# Antibody side chains at the surface of a MarR regulator

The target is a bacterial MarR family transcriptional regulator: MSHSADLDRRVLAGVERLGRALRAARQDVATRHEVSLLGLSVIETLADGRPRRVGDLAAELDVSQPTVSDAVTVLDKRGLIRRDRDPADLRSTLVALTDDGDRLAADAAAELAPLLAAGSGTDADRATTLRVLLGEIARLQAAGVITVNRSCLSCRHYQPPGPRTRARCLLLATALADRDLRVDCPEHEPIPA

The starting antibody Fv, numbered sequentially along each chain, is: VH: EVQLQQSGPELVKPGASVKISCKTSGYFITSSFMYWVKQSLGKSLEWIGGNYAGMGIITYKQFFKGKATLTVDKSSSTAYMELRSLTSEDSAVYYCARRDKTLLGLMDFWGQGTSVTVSS VL: DIVMTQSQKFMSTSVGDRVSVTCKSSQNIDNFVAWYQQKPGQSPKALIYSASNRHSGVPDHFTGSGSGTDFTLTISNVQSADLAEYFCQQGYDMKLTFGGGTKLEIK

Predicted complex (target, then binder):
Amino acid sequence: MSHSADLDRRVLAGVERLGRALRAARQDVATRHEVSLLGLSVIETLADGRPRRVGDLAAELDVSQPTVSDAVTVLDKRGLIRRDRDPADLRSTLVALTDDGDRLAADAAAELAPLLAAGSGTDADRATTLRVLLGEIARLQAAGVITVNRSCLSCRHYQPPGPRTRARCLLLATALADRDLRVDCPEHEPIPA
Amino acid sequence: EVQLQQSGPELVKPGASVKISCKTSGYFITSSFMYWVKQSLGKSLEWIGGNYAGMGIITYKQFFKGKATLTVDKSSSTAYMELRSLTSEDSAVYYCARRDKTLLGLMDFWGQGTSVTVSS
Amino acid sequence: DIVMTQSQKFMSTSVGDRVSVTCKSSQNIDNFVAWYQQKPGQSPKALIYSASNRHSGVPDHFTGSGSGTDFTLTISNVQSADLAEYFCQQGYDMKLTFGGGTKLEIK
């Protein structure tokens, strides 16, 4: 085993242990607010203020549509989401947060914020880490290990850097430094096959 | 149908603040930039800044940092621009405008404008 | 910032004429240019996007052309309703900039 292979194993072990801790913290938050972990994820996704079809939520969260539909029904009964007709297509139904849903989203974010605000390293370290993690997500997607990648790196609007140009988001018309890369962009569109 | 309706004219004293509203309908306010543009009498259009609420992006022209504050209230579908520490140089018509995300930076819908007059 | 320059501040013309309004950018902006019409007392209205594409509902006597740094709005067969000020705008950067405007007057 090379030194590079040993480093890769240690990095993966660190990522796995961090992932367990964050999942446990999210589960605690979900329990305090009397929602499932999937229910919390639905609320967090809708917190950007953009209504979604159930199928879009299922795709974004990488779960089956019946599973998301069940979670949405529970949240609807709790008064945390509402269903509206799509103004662009009156045959379609969109889900969005109610005021109570927005409040829960804000409260959950505030409860998780101390874990994120106490991050180690410099801003540059964290920006580089973000880019490297997104690169690994892209590699695992290419290998078929994960199916969903909504980061800038897999987006049709992403323009890679050139010899004299920085990476750009063509949708936003702006340069993308490592710190600007999004993990789950609400405007993500996959690169056509 | 997309519509942007701005609050009415403001007559204010130097040093005061004003908050201009831009109520939207016919689309989701969180799905694109809402831009704000200044036009002084007889002068060109000057971009102030923009708020893309659905992506958590607020940006300002450097000159307007500290002068303007842009916010969005998702529940009322209303964008706001607050101007502080007003002087006679702030007297202008102010527009909100939606930046179309598919037409390469076109502002395809504009509010009717809000006249702000700063006088002692 | 990307500077957009409209060198002619005023243009005088007659009904039926052909008029060209020019705009130059301080750097290559490909075709990321929009044109707006502002009639007296009104808000601006979109005319052209991507340098040459007419926005929905814009009459076909408005034509946009150019790429790189030099852009032109052409108004053929000028009508009295075309009395307005015309602005170019770069859309290459999300921090927008506008040209200084060109006022079209009908003699």

All structures and binding effects described here are computed predictions, not measurements.

## 1. VL Met94Leu

VL Met94, in CDR-L3, packs against target Thr174 and shares a backbone hydrogen bond with Ala173. Leucine is predicted to leave the binder holding the target much less tightly. No reliable pose emerges; branching may fit poorly here.

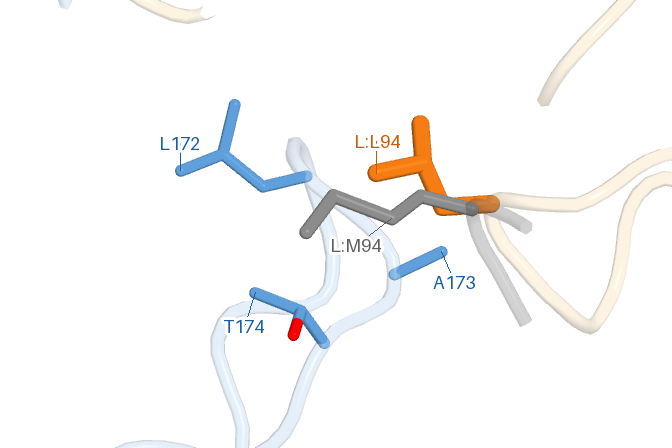
VL Met94Leu near target Leu172, Ala173 and Thr174, with the old side chain gray, the new orange and target residues blue. Throughout, dashed lines are the polar contacts of just the one model drawn; the description keeps to bonds found in a majority of the models.

## 2. VH Arg99Met

VH Arg99, in CDR-H3, grazes target Leu171, Leu172 and Ala173. The modelled effect of methionine is unfavorable. It brushes only Leu171, and arginine's reach or polar tip may be missed.

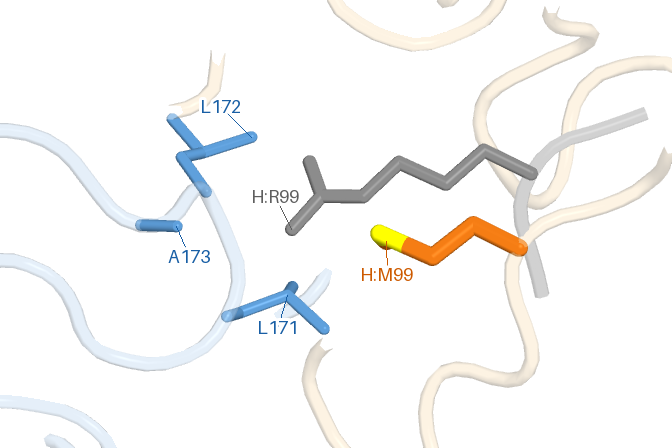
VH Arg99Met beside target Leu171, Leu172 and Ala173.

## 3. VH Tyr52Lys

VH Tyr52, in CDR-H2, packs against target Leu172 and Glu187 and hydrogen-bonds to the latter. Here lysine sharply lowers predicted binding. The complex has no dependable pose, suggesting that a charge complementary to Glu187 cannot substitute for the ring.

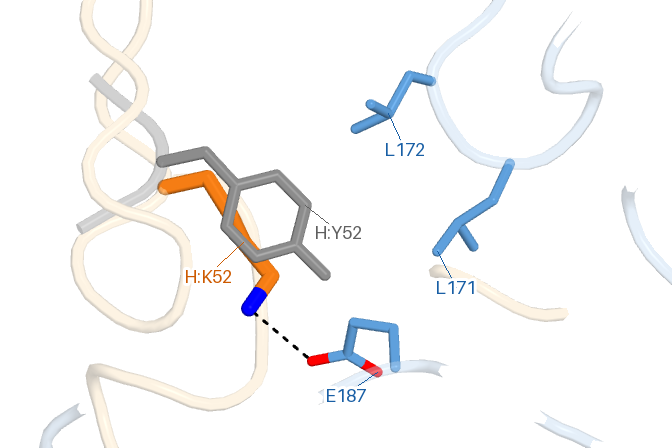
VH Tyr52Lys with target Leu171, Leu172 and Glu187.

## 4. VH Tyr52Met

Methionine now replaces the same tyrosine against target Leu172 and Glu187. Modelled with the target, this variant seems a far weaker binder. Its placement is also uncertain. Both replacements suggest that the site needs ring and hydroxyl, though neither separates their roles.

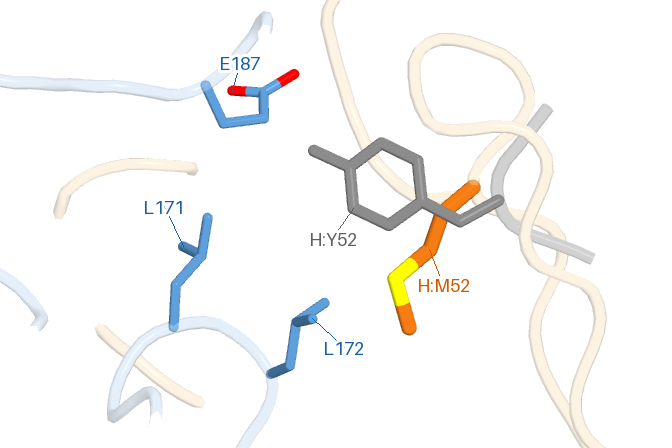
VH Tyr52Met with target Leu171, Leu172 and Glu187.

## 5. VL Met94Ser

Serine replaces the methionine beside target Ala173 and Thr174. Predicted affinity is greatly reduced, and no convincing pose forms. Serine and leucine both retain the backbone groups, so methionine's long, flexible side chain probably matters.

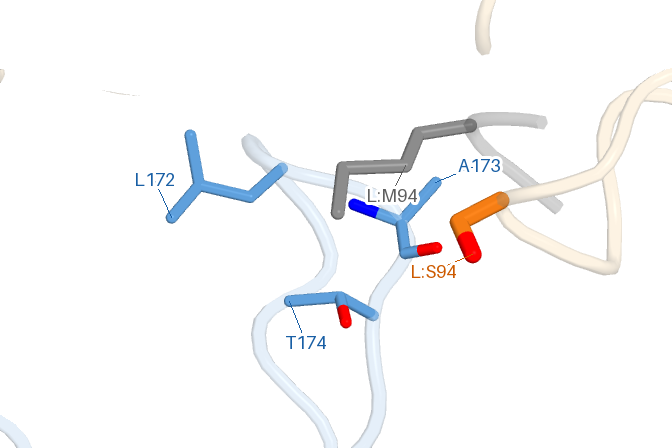
VL Met94Ser near target Leu172, Ala173 and Thr174.

## 6. VH Ser31Asn

VH Ser31, in CDR-H1, makes only glancing contact with target Glu187. The models suggest that asparagine leaves binding much looser. They settle on no pose, and the faint original contact does not explain the drop.

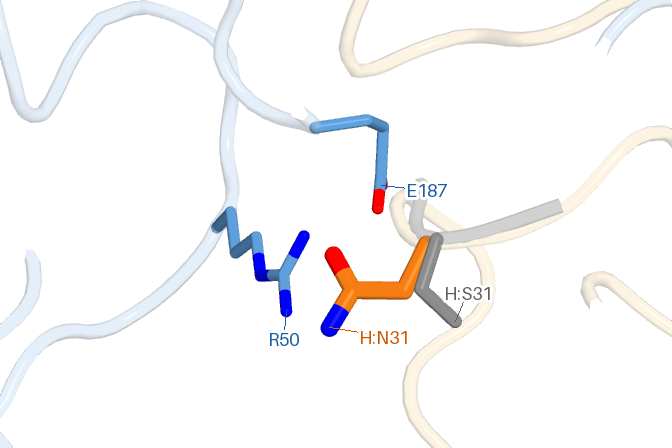
VH Ser31Asn, overlaid on the earlier pose, near target Arg50 and Glu187.

## 7. VH Lys101Arg

VH Lys101, in CDR-H3, packs against target Leu171 and forms a salt bridge with Glu187, close to the like-charged Arg50. Arginine is computed to be unfavorable. It pairs with Glu187 and Glu189, still near Arg50, but loses the Leu171 packing, which may outweigh the added salt bridge. Framework VH Lys74 also loses its hydrogen bond to the target Ala47 backbone.

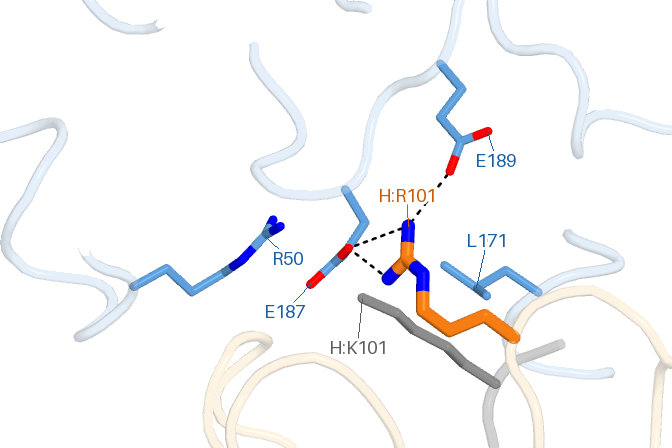
VH Lys101Arg among target Arg50, Leu171, Glu187 and Glu189.

## 8. VH Phe33Gln

VH Phe33, in CDR-H1, rests on target Leu172. Here glutamine lowers predicted binding. It makes no lasting contact, and hydrogen bonds from VH Met55 to target Arg182 and VH Lys74 to target Ala47 disappear. A polar amide probably covers leucine poorly.

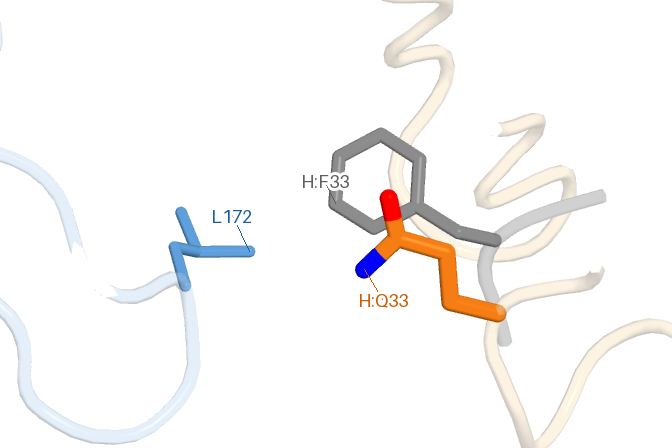
VH Phe33Gln beside target Leu172.

## 9. VH Thr30Ile

VH Thr30, in CDR-H1, packs against target Gly49 and hydrogen-bonds to its backbone. The modelled isoleucine variant seems about equal as a binder. Packing on Gly49 and Arg50 perhaps offsets the loss of this bond and the one from VH Lys74 to target Ala47. Threonine stays.

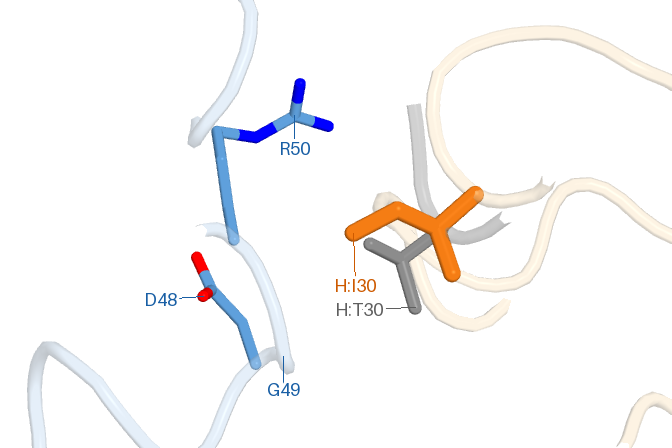
VH Thr30Ile near target Asp48, Gly49 and Arg50.

## 10. VH Arg99Ala

Alanine replaces the arginine that skims target Leu171, Leu172 and Ala173. Expected affinity is greatly reduced, with no trustworthy pose. Such light contacts hardly explain this. Since methionine costs less, a long side chain may help support CDR-H3.

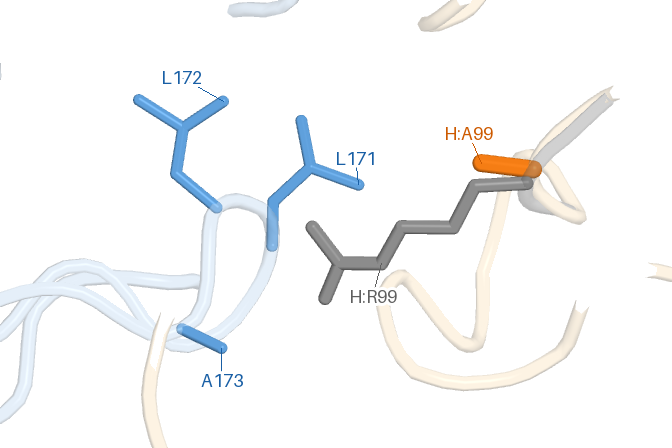
VH Arg99Ala, overlaid on the earlier pose, near target Leu171, Leu172 and Ala173.

## 11. VH Ser31Thr

The current lead, still the starting design, has VH Ser31 brushing target Glu187. Threonine is predicted to leave it binding more tightly. The new residue packs against target Arg50. It plausibly adds useful surface while keeping the short, hydroxyl-bearing shape that asparagine lacks. This variant becomes the current lead.

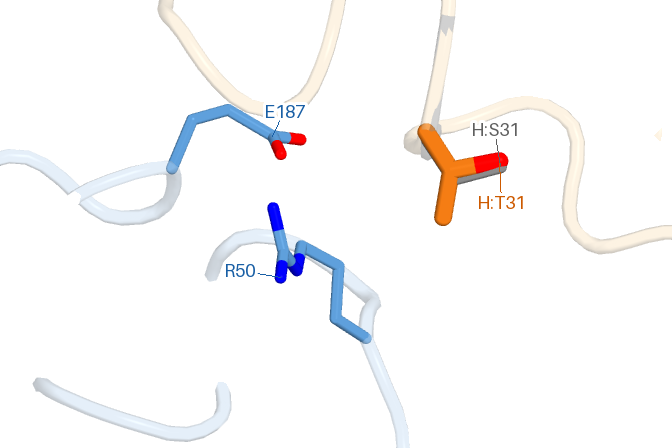
VH Ser31Thr near target Arg50 and Glu187.

## 12. VH Phe28Ile

VH Phe28, in CDR-H1, packs against Pro51 and Leu94 of the target. The computed effect of isoleucine is strongly unfavorable. No pose is secure. A shorter, branched side chain probably cannot span this patch as the flat ring does.

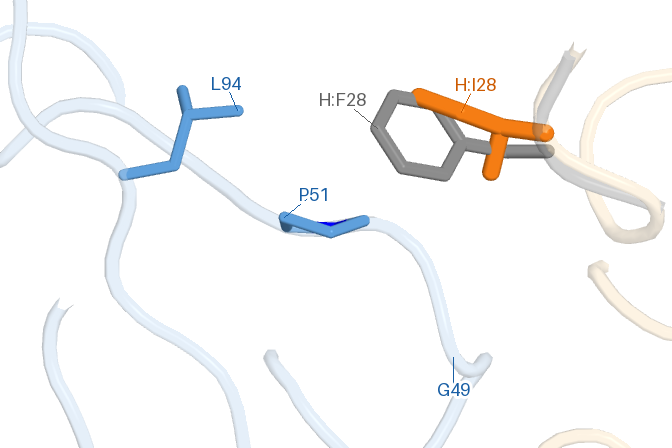
VH Phe28Ile, overlaid on the earlier pose, near target Gly49, Pro51 and Leu94.

## 13. VH Gly54Ala

VH Gly54, in CDR-H2, lies at the edge of contact with target Asp48 and Pro186. Here alanine greatly raises predicted binding. It touches these residues, Arg50 and Glu187 only lightly, but other contacts shift. VH Met55 gains packing on target Cys185, VH Ile57 leaves target Arg182, and VH Lys74 trades its bond to target Ala47 for a salt bridge with Asp102.

Alanine allows fewer backbone conformations than glycine, so it may steady the loop and reseat the binder. The current lead now carries VH Ser31Thr and Gly54Ala.

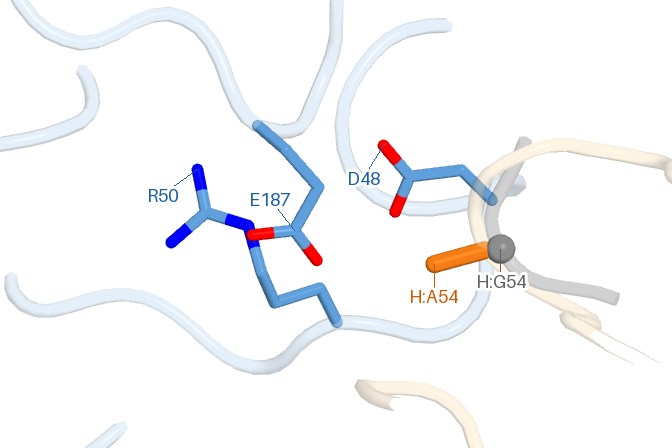
VH Gly54Ala near target Asp48, Arg50 and Glu187.

## 14. VH Met55Ala

VH Met55, in CDR-H2, packs against target Leu172, Arg182, Cys185, Pro186 and Glu187, and its backbone hydrogen-bonds to Arg182. In the model, the alanine variant seems a far weaker binder. Its position is unresolved, presumably because a methyl group cannot fill this space.

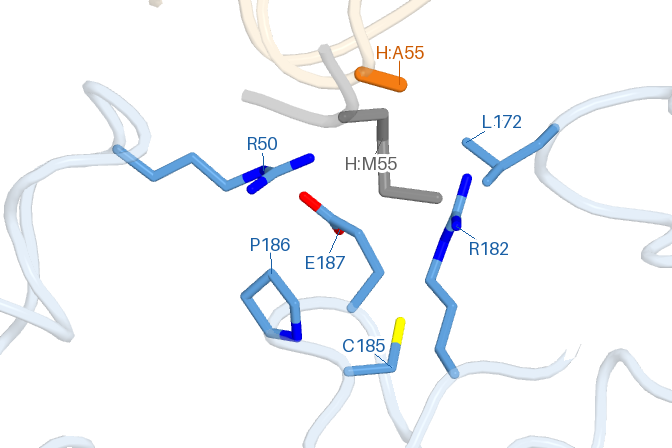
VH Met55Ala among target Leu172, Arg182, Cys185, Pro186 and Glu187.

## 15. VL Tyr92Phe

VL Tyr92, in CDR-L3, packs against target Arg168 and hydrogen-bonds to it through the backbone. Predicted affinity with phenylalanine is essentially unchanged. Both interactions persist, and VH Lys74 gains packing on target Gly49. The hydroxyl appears dispensable, but the current lead keeps tyrosine.

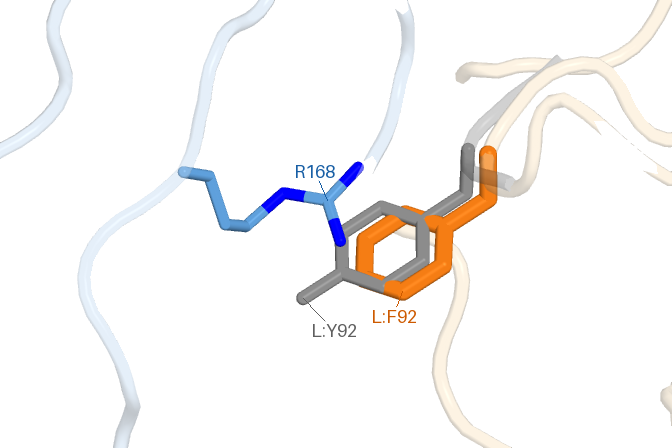
VL Tyr92Phe beside target Arg168.

## What the target wants

The best design combines VH Ser31Thr and Gly54Ala, and has a confidently modelled interface and far stronger predicted binding than the start: VH: EVQLQQSGPELVKPGASVKISCKTSGYFITTSFMYWVKQSLGKSLEWIGGNYAAMGIITYKQFFKGKATLTVDKSSSTAYMELRSLTSEDSAVYYCARRDKTLLGLMDFWGQGTSVTVSS VL: DIVMTQSQKFMSTSVGDRVSVTCKSSQNIDNFVAWYQQKPGQSPKALIYSASNRHSGVPDHFTGSGSGTDFTLTISNVQSADLAEYFCQQGYDMKLTFGGGTKLEIK

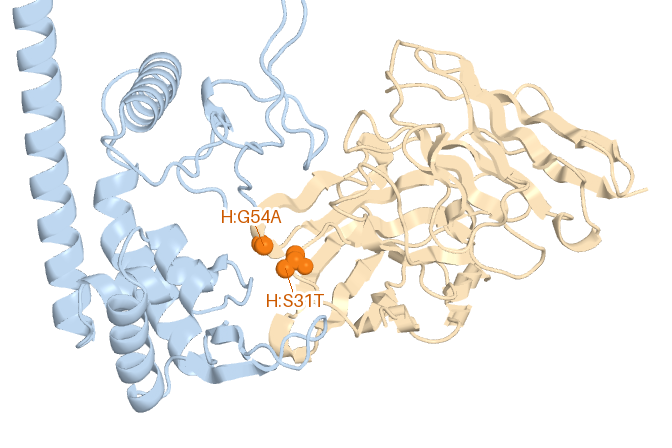
The final complex, with the target pale blue, the binder pale orange and the side chains that differ from the start as orange spheres.

The predictions favor large side chains around target Leu172: VH Phe33, Tyr52 and Met55, and VL Met94. Target Glu187 is best served by the hydrogen bond from VH Tyr52 and the salt bridge from VH Lys101. They also favor keeping VH Arg99, which in the final model hydrogen-bonds to the target Leu171 backbone.

Near target Arg50, the models prefer compact side chains, threonine at VH 31 and alanine at VH 54, while the target's Pro51 and Leu94 suit the ring of VH Phe28. There is latitude at VH 30, for threonine or isoleucine, and at VL 92, for tyrosine or phenylalanine.

The predictions argue against removing the rings at VH 28, 33 and 52, shortening either interface methionine or VH Arg99, and placing asparagine at VH 31. They also disfavor arginine at VH 101, despite its extra charge pairing.